The target was a PucR family transcriptional regulator from Solirubrobacter, possibly just one domain of it.

Target sequence: MTASLTPALALEFITALSADIRAGIVLGAGGEHLAGPAALAEAARALPDAPHLEGGTARGAVFAARDERHTIVVVTGPFALPRVTRLDLETALSALGGQTSPTGPPQRLDDPLVSAVLRAV

Starting minibinder: SLSPEELERAVDRALRWIKRQIREGRIDARQIELAMAFFAARDVGPEEQEEFRRELLAEFEAAQ

Folding the sequences together gives this model.
């Protein structure tokens, strides 16, 4: 009996609340695909193992957040507000039952990693 | 960054979407509290958050 969202519903919430989120995926602790387009799974699994990731190109941006149980990766337009997007991802992790809040500045994604995620959608 | 008008529209759209999920039985009363956390990032103040909470709970009660 836990007050949590399912991975699919958490993605729907952040997508509904943001005009800028175009797609997203939730992975489990071992990289298991839990929700979102399966096409994103390989690119999402290839991202660095860090609590927060972000990067962008003229075509769009990629944000990711990870705790001990889940990884959430989202694709946005190029002008998404980074602070709002990070808070949404942290909130979604907490809603999935996460206990640890990732801290510190985000690790920047190199353009090839951003492009690989953008191509998968 | 979004203008105050753009943030207000985003909040209104999200609120209607959440109410629809409640009417369709996809979220319950406990999950309303989880959904409320998403409004703070969009500058929804505590008083307005409480009003939204009351509206969402009323929607849940009406859907029973």

All structures and binding changes here were computed by a model that predicts and rates each variant's interface, and none was measured.

## Candidate 1: Q31H/L34I/F38V/R42M

These replacements ran along the binder's second helix. Q31 had hydrogen-bonded to the backbone of target S4, L34 had touched target A95, F38 had nestled among target F13, I14, L17, D88 and T91, and R42 had formed a salt bridge with target D88.

The combination was predicted to bind more weakly than the starting design, which remained the reference. The model could not place it reliably. Losing a large ring and a charge pair may have hurt, but no single replacement could be blamed.

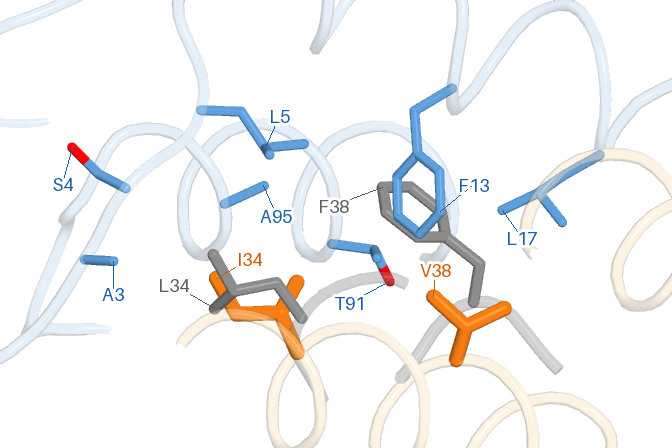
F38V and L34I near target L5, F13, L17, T91 and A95, with old side chains gray, new ones orange and target residues blue. Dashes in these pictures mark polar contacts in a single prediction; only those that persist from model to model count as bonds in the text.

## Candidate 2: L34W

Binder L34, which leaned on target A95, became a much bulkier tryptophan. The replacement was predicted to be tolerated, with no real gain, and was not kept.

W34 reached target L5 and S94 as well as A95, and hydrogen-bonded to the backbone of target A3. The position apparently had room to spare, yet extra contacts did not translate into a better prediction.

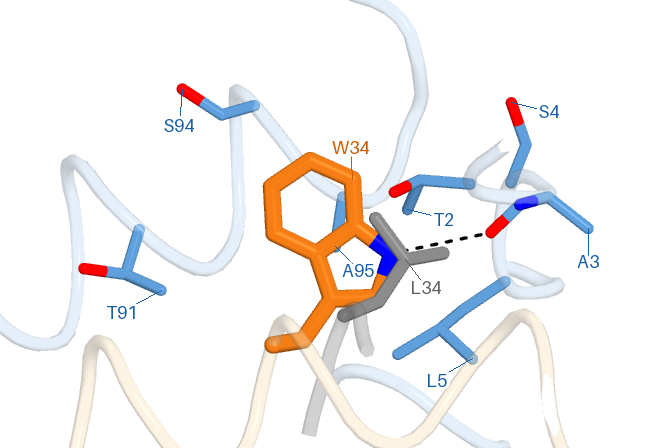
L34W beside target A3, L5, S94 and A95.

## Candidate 3: R26T

R26, in the loop after the binder's first helix, lay against target L9 and paired with target E12. With threonine there, predicted binding was essentially unchanged, and the reference stood.

The short T26 lost the salt bridge and only grazed target L9. That charge pair seemed dispensable, perhaps because water competes well for exposed charges, or because a new hydrogen bond from binder R13 to the backbone of target L17 compensated.

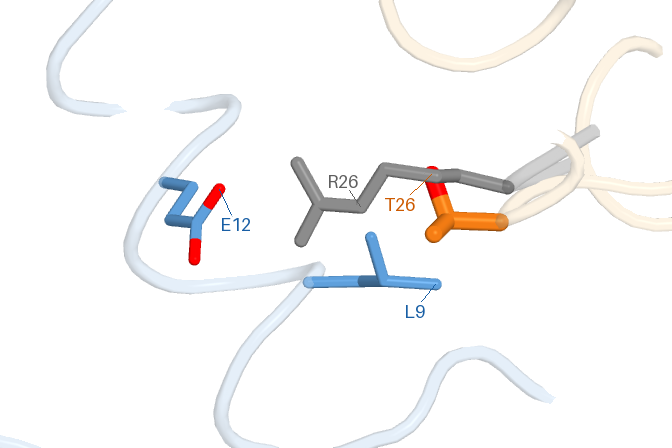
R26T with target L9 and E12.

## Candidate 4: R30Q/F38H/A41E/R42K

In the binder's second helix, R30 had touched target A3, F38 the greasy patch around target F13 and L17, A41 target L87, and R42 target L17 and D88.

Together the replacements were predicted to diminish binding, and they were dropped. No dependable binding geometry emerged. A polar histidine may have suited the patch poorly, and the new glutamate may have been repelled by target D88, but neither idea was tested separately.

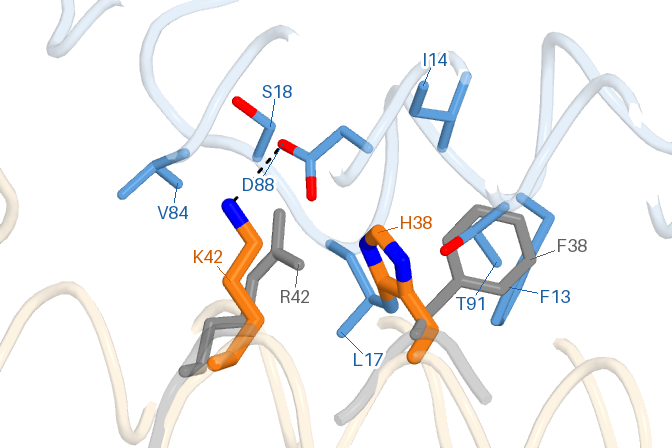
F38H and R42K facing target F13, I14, L17, D88 and T91.

## Candidate 5: R13K/A14L/A41K/R42G

In the binder's first helix, R13 had hydrogen-bonded to the backbone of target A16, and A14 had rested on target L17. In the second, A41 met target L87 and R42 paired with target D88.

This set was predicted to be damaging and was discarded. With its placement uncertain, there were no new contacts to read. Removing both arginines while enlarging both alanines could have cost polar bonds and crowded the interface at once.

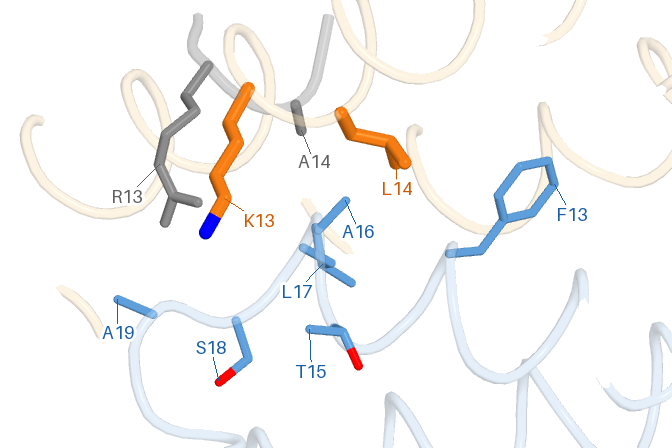
R13K and A14L near target F13, A16, L17 and A19.

## Candidate 6: A35V

Binder A35 sat in the second helix, its methyl group against target F13. Valine was predicted to boost binding, and this candidate became the reference.

V35 kept the same partner, while binder F38 lost its contact with target D88. The branched side chain probably covered the target's aromatic ring more fully, burying more nonpolar surface for little added bulk.

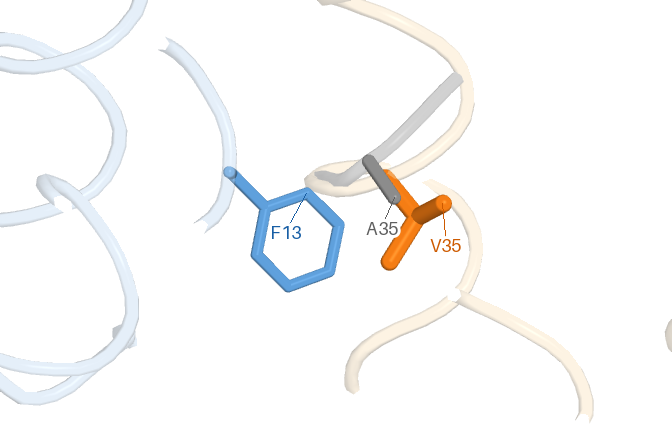
A35V against target F13.

## Candidate 7: Q21R/F38Y/F39V/R42Y

Binder Q21 had only brushed target E12, and binder F39 target L17. F38 was surrounded by target L5, F13, I14, L17, T91, A92 and A95, while R42 held the salt bridge to target D88.

The candidate was predicted to bind much more weakly and was set aside. The model found no convincing way to dock it. A hydroxyl in the nonpolar pocket and the missing charge pair were both plausible causes.

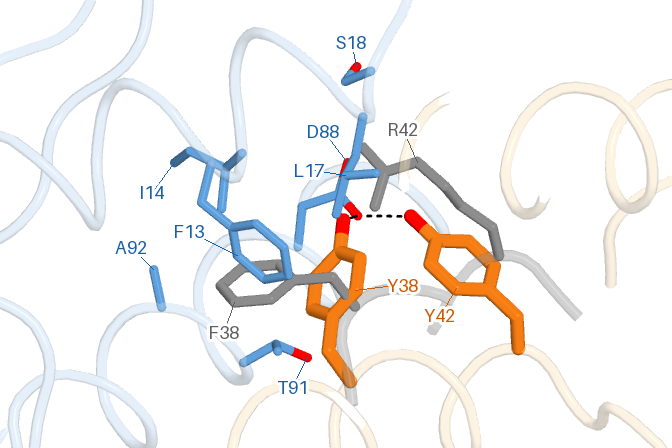
F38Y and R42Y among target F13, I14, L17, D88 and T91.

## Candidate 8: A14V/L34M/F39Y/A41L

Binder A14 had contacted target L17, and L34 had lain along target A3, S4 and L5. Binder F39 skimmed target L17, and A41 skimmed target L87, D88 and T91.

Predicted binding fell sharply, so the reference stayed. The complex was too uncertain to inspect. Since even tryptophan had fitted at binder position 34, crowding from the enlarged alanines or the added hydroxyl at 39 seemed likelier explanations.

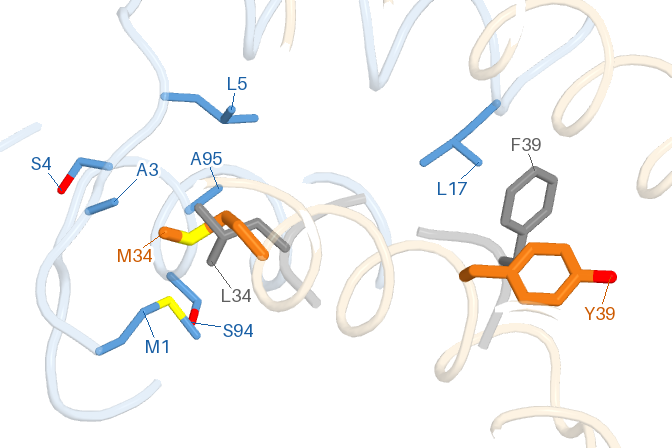
L34M and F39Y with target A3, S4, L5, L17 and A95.

## Candidate 9: I27Y/L34F/A41M/R42H

I27, in the binder's loop, had touched target F13. Binder L34 lined the target's N-terminal segment, A41 sat lightly by target L87, and R42 paired with target D88.

These replacements were predicted to be severely damaging, and none was retained. Again the binder had no trustworthy placement. Added bulk may have obstructed docking, and histidine, shorter and mostly neutral, would have been a poor stand-in for arginine.

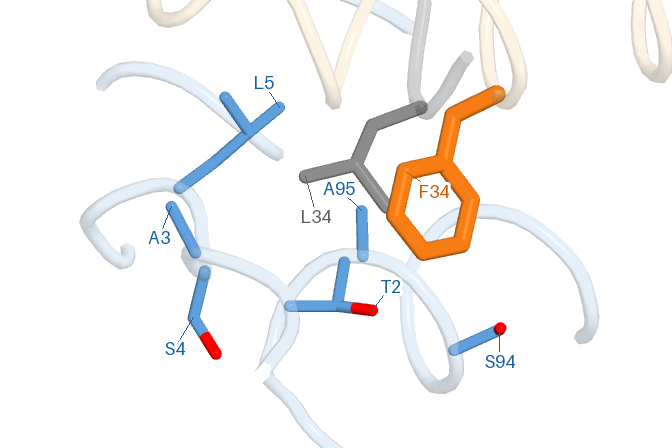
L34F next to target A3, S4, L5 and A95.

## Candidate 10: L2Q

L2, in the binder's N-terminal tail, had no consistent contact with the target. Glutamine there was predicted to boost binding greatly, making this the new reference.

Q2 itself only brushed target L81 and V84. Along the binder's first helix, however, A10 now met target L17, and R13 gained a hydrogen bond to that residue's backbone and a contact with target A19. The helix may have seated better, although the contacts did not fully explain so large a gain.

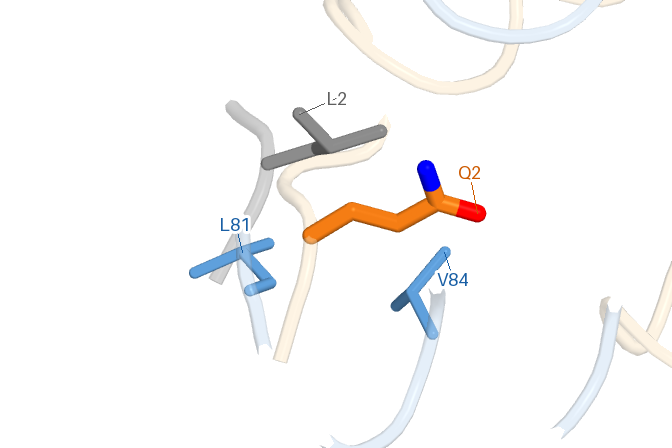
L2Q near target L81 and V84, with the old binder overlaid on the new pose.

## Candidate 11: Q31H

Binder Q31 hydrogen-bonded to the backbone of target S4 and lay against target L5. Histidine alone was predicted to diminish binding drastically and was rejected.

H31 preserved both interactions and added target A3, but the binder shifted, and its R13 lost the hydrogen bonds to the backbone of target A16 and L17. The rigid ring may have satisfied its neighbors only by pulling the binder out of position elsewhere.

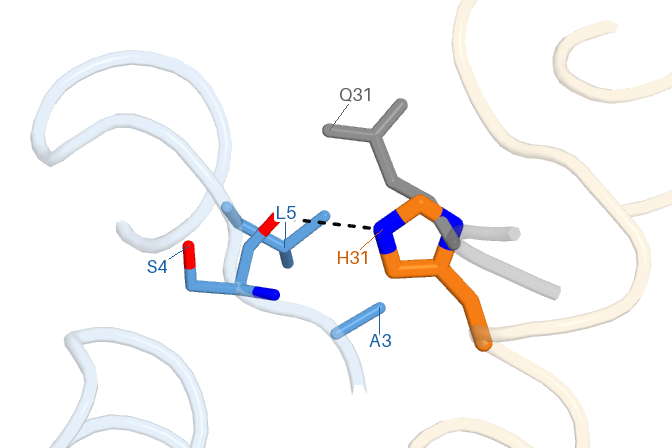
Q31H alongside target A3, S4 and L5.

## Candidate 12: Q2Y

Binder Q2, in faint contact with target L81 and V84, became tyrosine. This version was predicted to bind far more weakly, so glutamine stayed.

Y2 settled against target L81, while binder A10 lost target L17 and binder R13 lost its hydrogen bonds to the target backbone. Like the original leucine, a greasier residue here may have favored a poorer seating of the first helix.

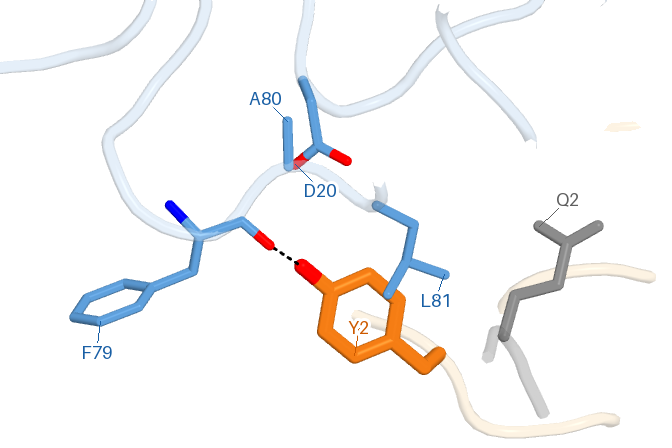
Q2Y near target F79, A80 and L81, with the old binder superimposed on the new pose.

## Candidate 13: Q2E/A10K/R30D/Q31E

Binder Q2 had grazed target L81 and V84, A10 had touched target L17, R30 had grazed target A3, and Q31 had bonded to the backbone of target S4.

The set was predicted to be highly damaging and went no further. Binder K10 gained a salt bridge with target D88, but E31 lost the backbone bond, and F38 lost target I14. Glutamate cannot normally donate a hydrogen bond as glutamine does, which may have contributed.

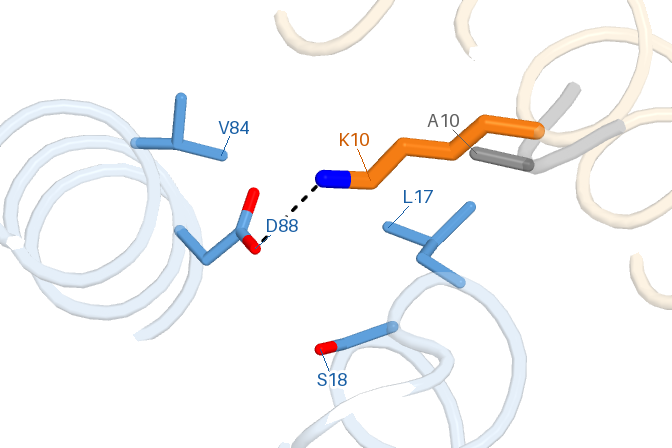
A10K with target L17, V84 and D88.

## Candidate 14: A41K

Binder A41, late in the second helix, lightly touched target L87 and T91. Lysine was predicted to diminish binding, and alanine was retained.

K41 formed a salt bridge with target E90 and rested on target T91, but binder A10 and A14 both lost contact with target L17. The new charge pair apparently did not repay the loss of nonpolar contact.

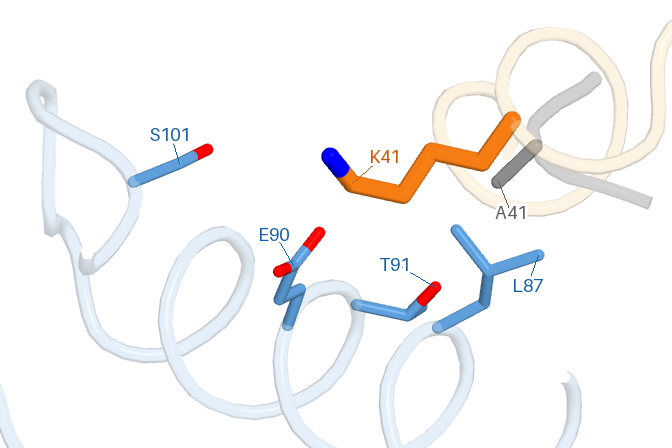
A41K beside target L87, E90 and T91.

## Candidate 15: S1H/A14G/A29L/D43G

Binder A14 had contacted target F13 and L17, and S1 had just reached target L81. Binder A29, in the second helix, and D43, in the following loop, had no steady partners.

The combination was predicted to be advantageous and was adopted as the reference. H1 still only grazed target L81, G14 made lighter contact than alanine had, and binder L29 and G43 stayed clear of the target. The contacts did not explain the gain, and no one replacement could take the credit.

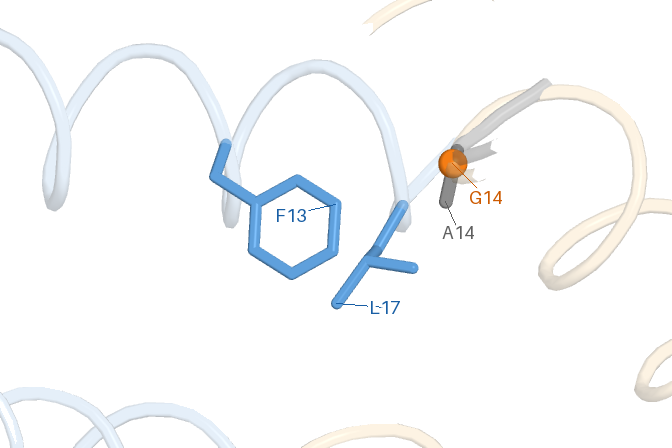
A14G opposite target F13 and L17.

## Candidate 16: L34V

Binder L34 now spanned target A3, S4, L5 and A95. Shrinking it to valine was predicted to be tolerated without benefit, so leucine remained.

V34 kept all those partners except target S4. Together with the tryptophan result, this suggested a forgiving site that accepted nonpolar side chains of very different sizes.

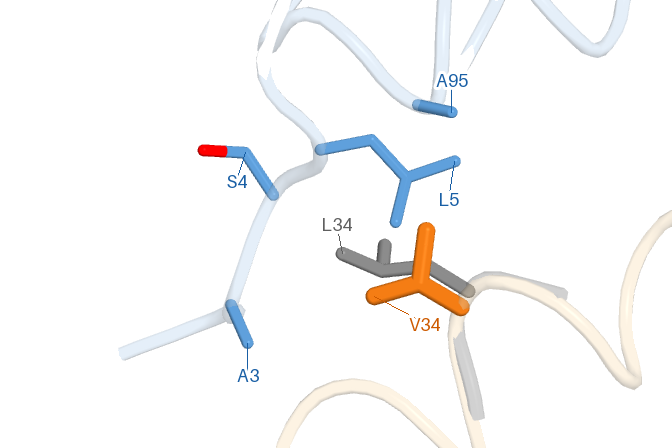
L34V near target A3, S4, L5 and A95.

## Candidate 17: F38Y

Binder F38 filled the pocket lined by target F13, I14, L17, T91, A92 and A95. Adding just a hydroxyl was predicted to diminish binding severely, and the reference was unchanged.

Y38 hydrogen-bonded to target D88 but lost target I14, A92 and A95, while neighboring binder F39 lost target F13 and L17. The ring probably sat less deeply to accommodate its polar tip. Every earlier candidate that altered F38 had also fared worse in the predictions.

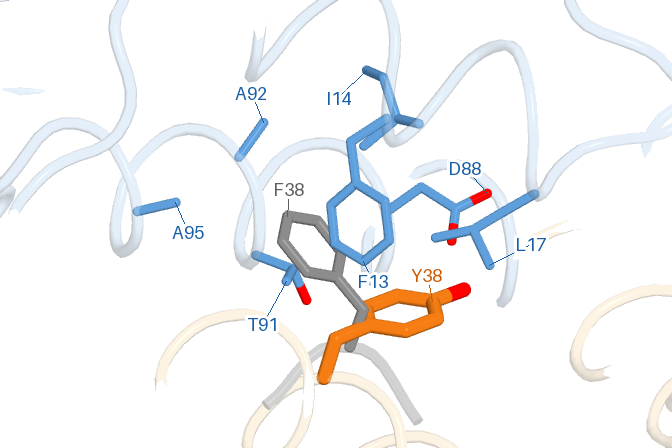
F38Y amid target F13, I14, L17, D88, T91, A92 and A95.

## Candidate 18: V35M

Binder V35 lay against target L5 and F13. Methionine was predicted to bind about as tightly, and valine was kept.

M35 touched the same residues. Once the side chain was bigger than alanine, further length seemed to add nothing.

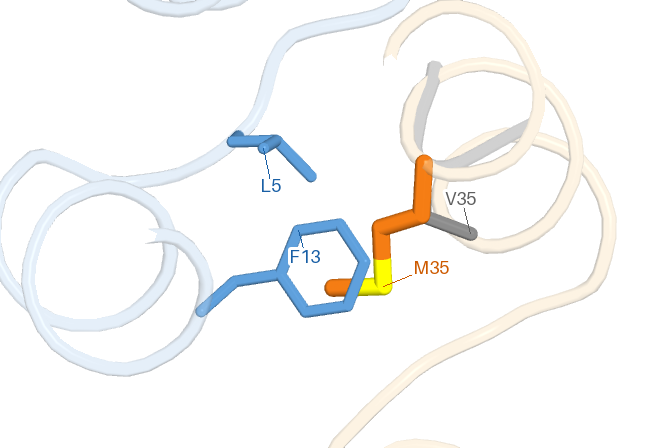
V35M with target L5 and F13.

## What the predictions favored

The best design was candidate 15, which carried S1H/L2Q/A14G/A29L/A35V/D43G and was predicted to bind far more tightly than the starting design, with a confidently modelled interface.

Its sequence: HQSPEELERAVDRGLRWIKRQIREGRIDLRQIELVMAFFAARGVGPEEQEEFRRELLAEFEAAQ

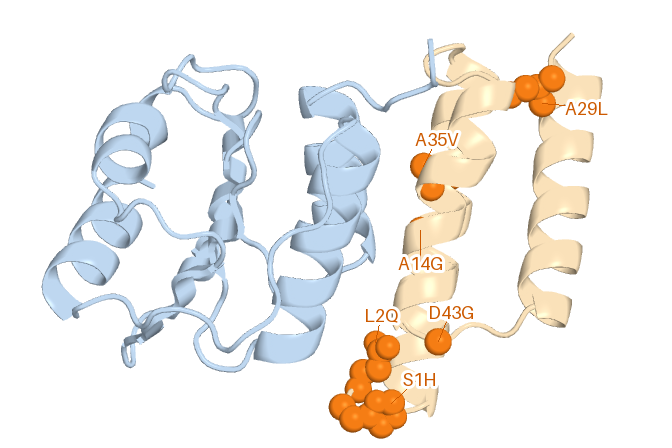
The whole final complex, with the target pale blue, the binder pale orange and side chains that differ from the start as orange spheres.

The predictions favored a nonpolar core around target F13 and L17. Phenylalanine at binder position 38 filled the pocket, and valine or methionine at 35 covered target L5 and F13. Binder W17, I18 and F39 also contacted target F13, though none was tested alone.

Around that core, they favored glutamine at binder positions 2 and 31, and a small residue at 41. Binder R13, bonded to the backbone of target A16 and L17, and R42, paired with target D88, looked worth keeping, although both were replaced only in groups. Binder position 34 accepted valine, leucine or tryptophan, and 26 could do without its salt bridge.

The predictions argued against tyrosine at binder positions 2 and 38, histidine at 31 and lysine at 41. Each made a new local contact while others were lost, so this target appeared to prefer an undisturbed core and a well-seated first helix to any extra bond.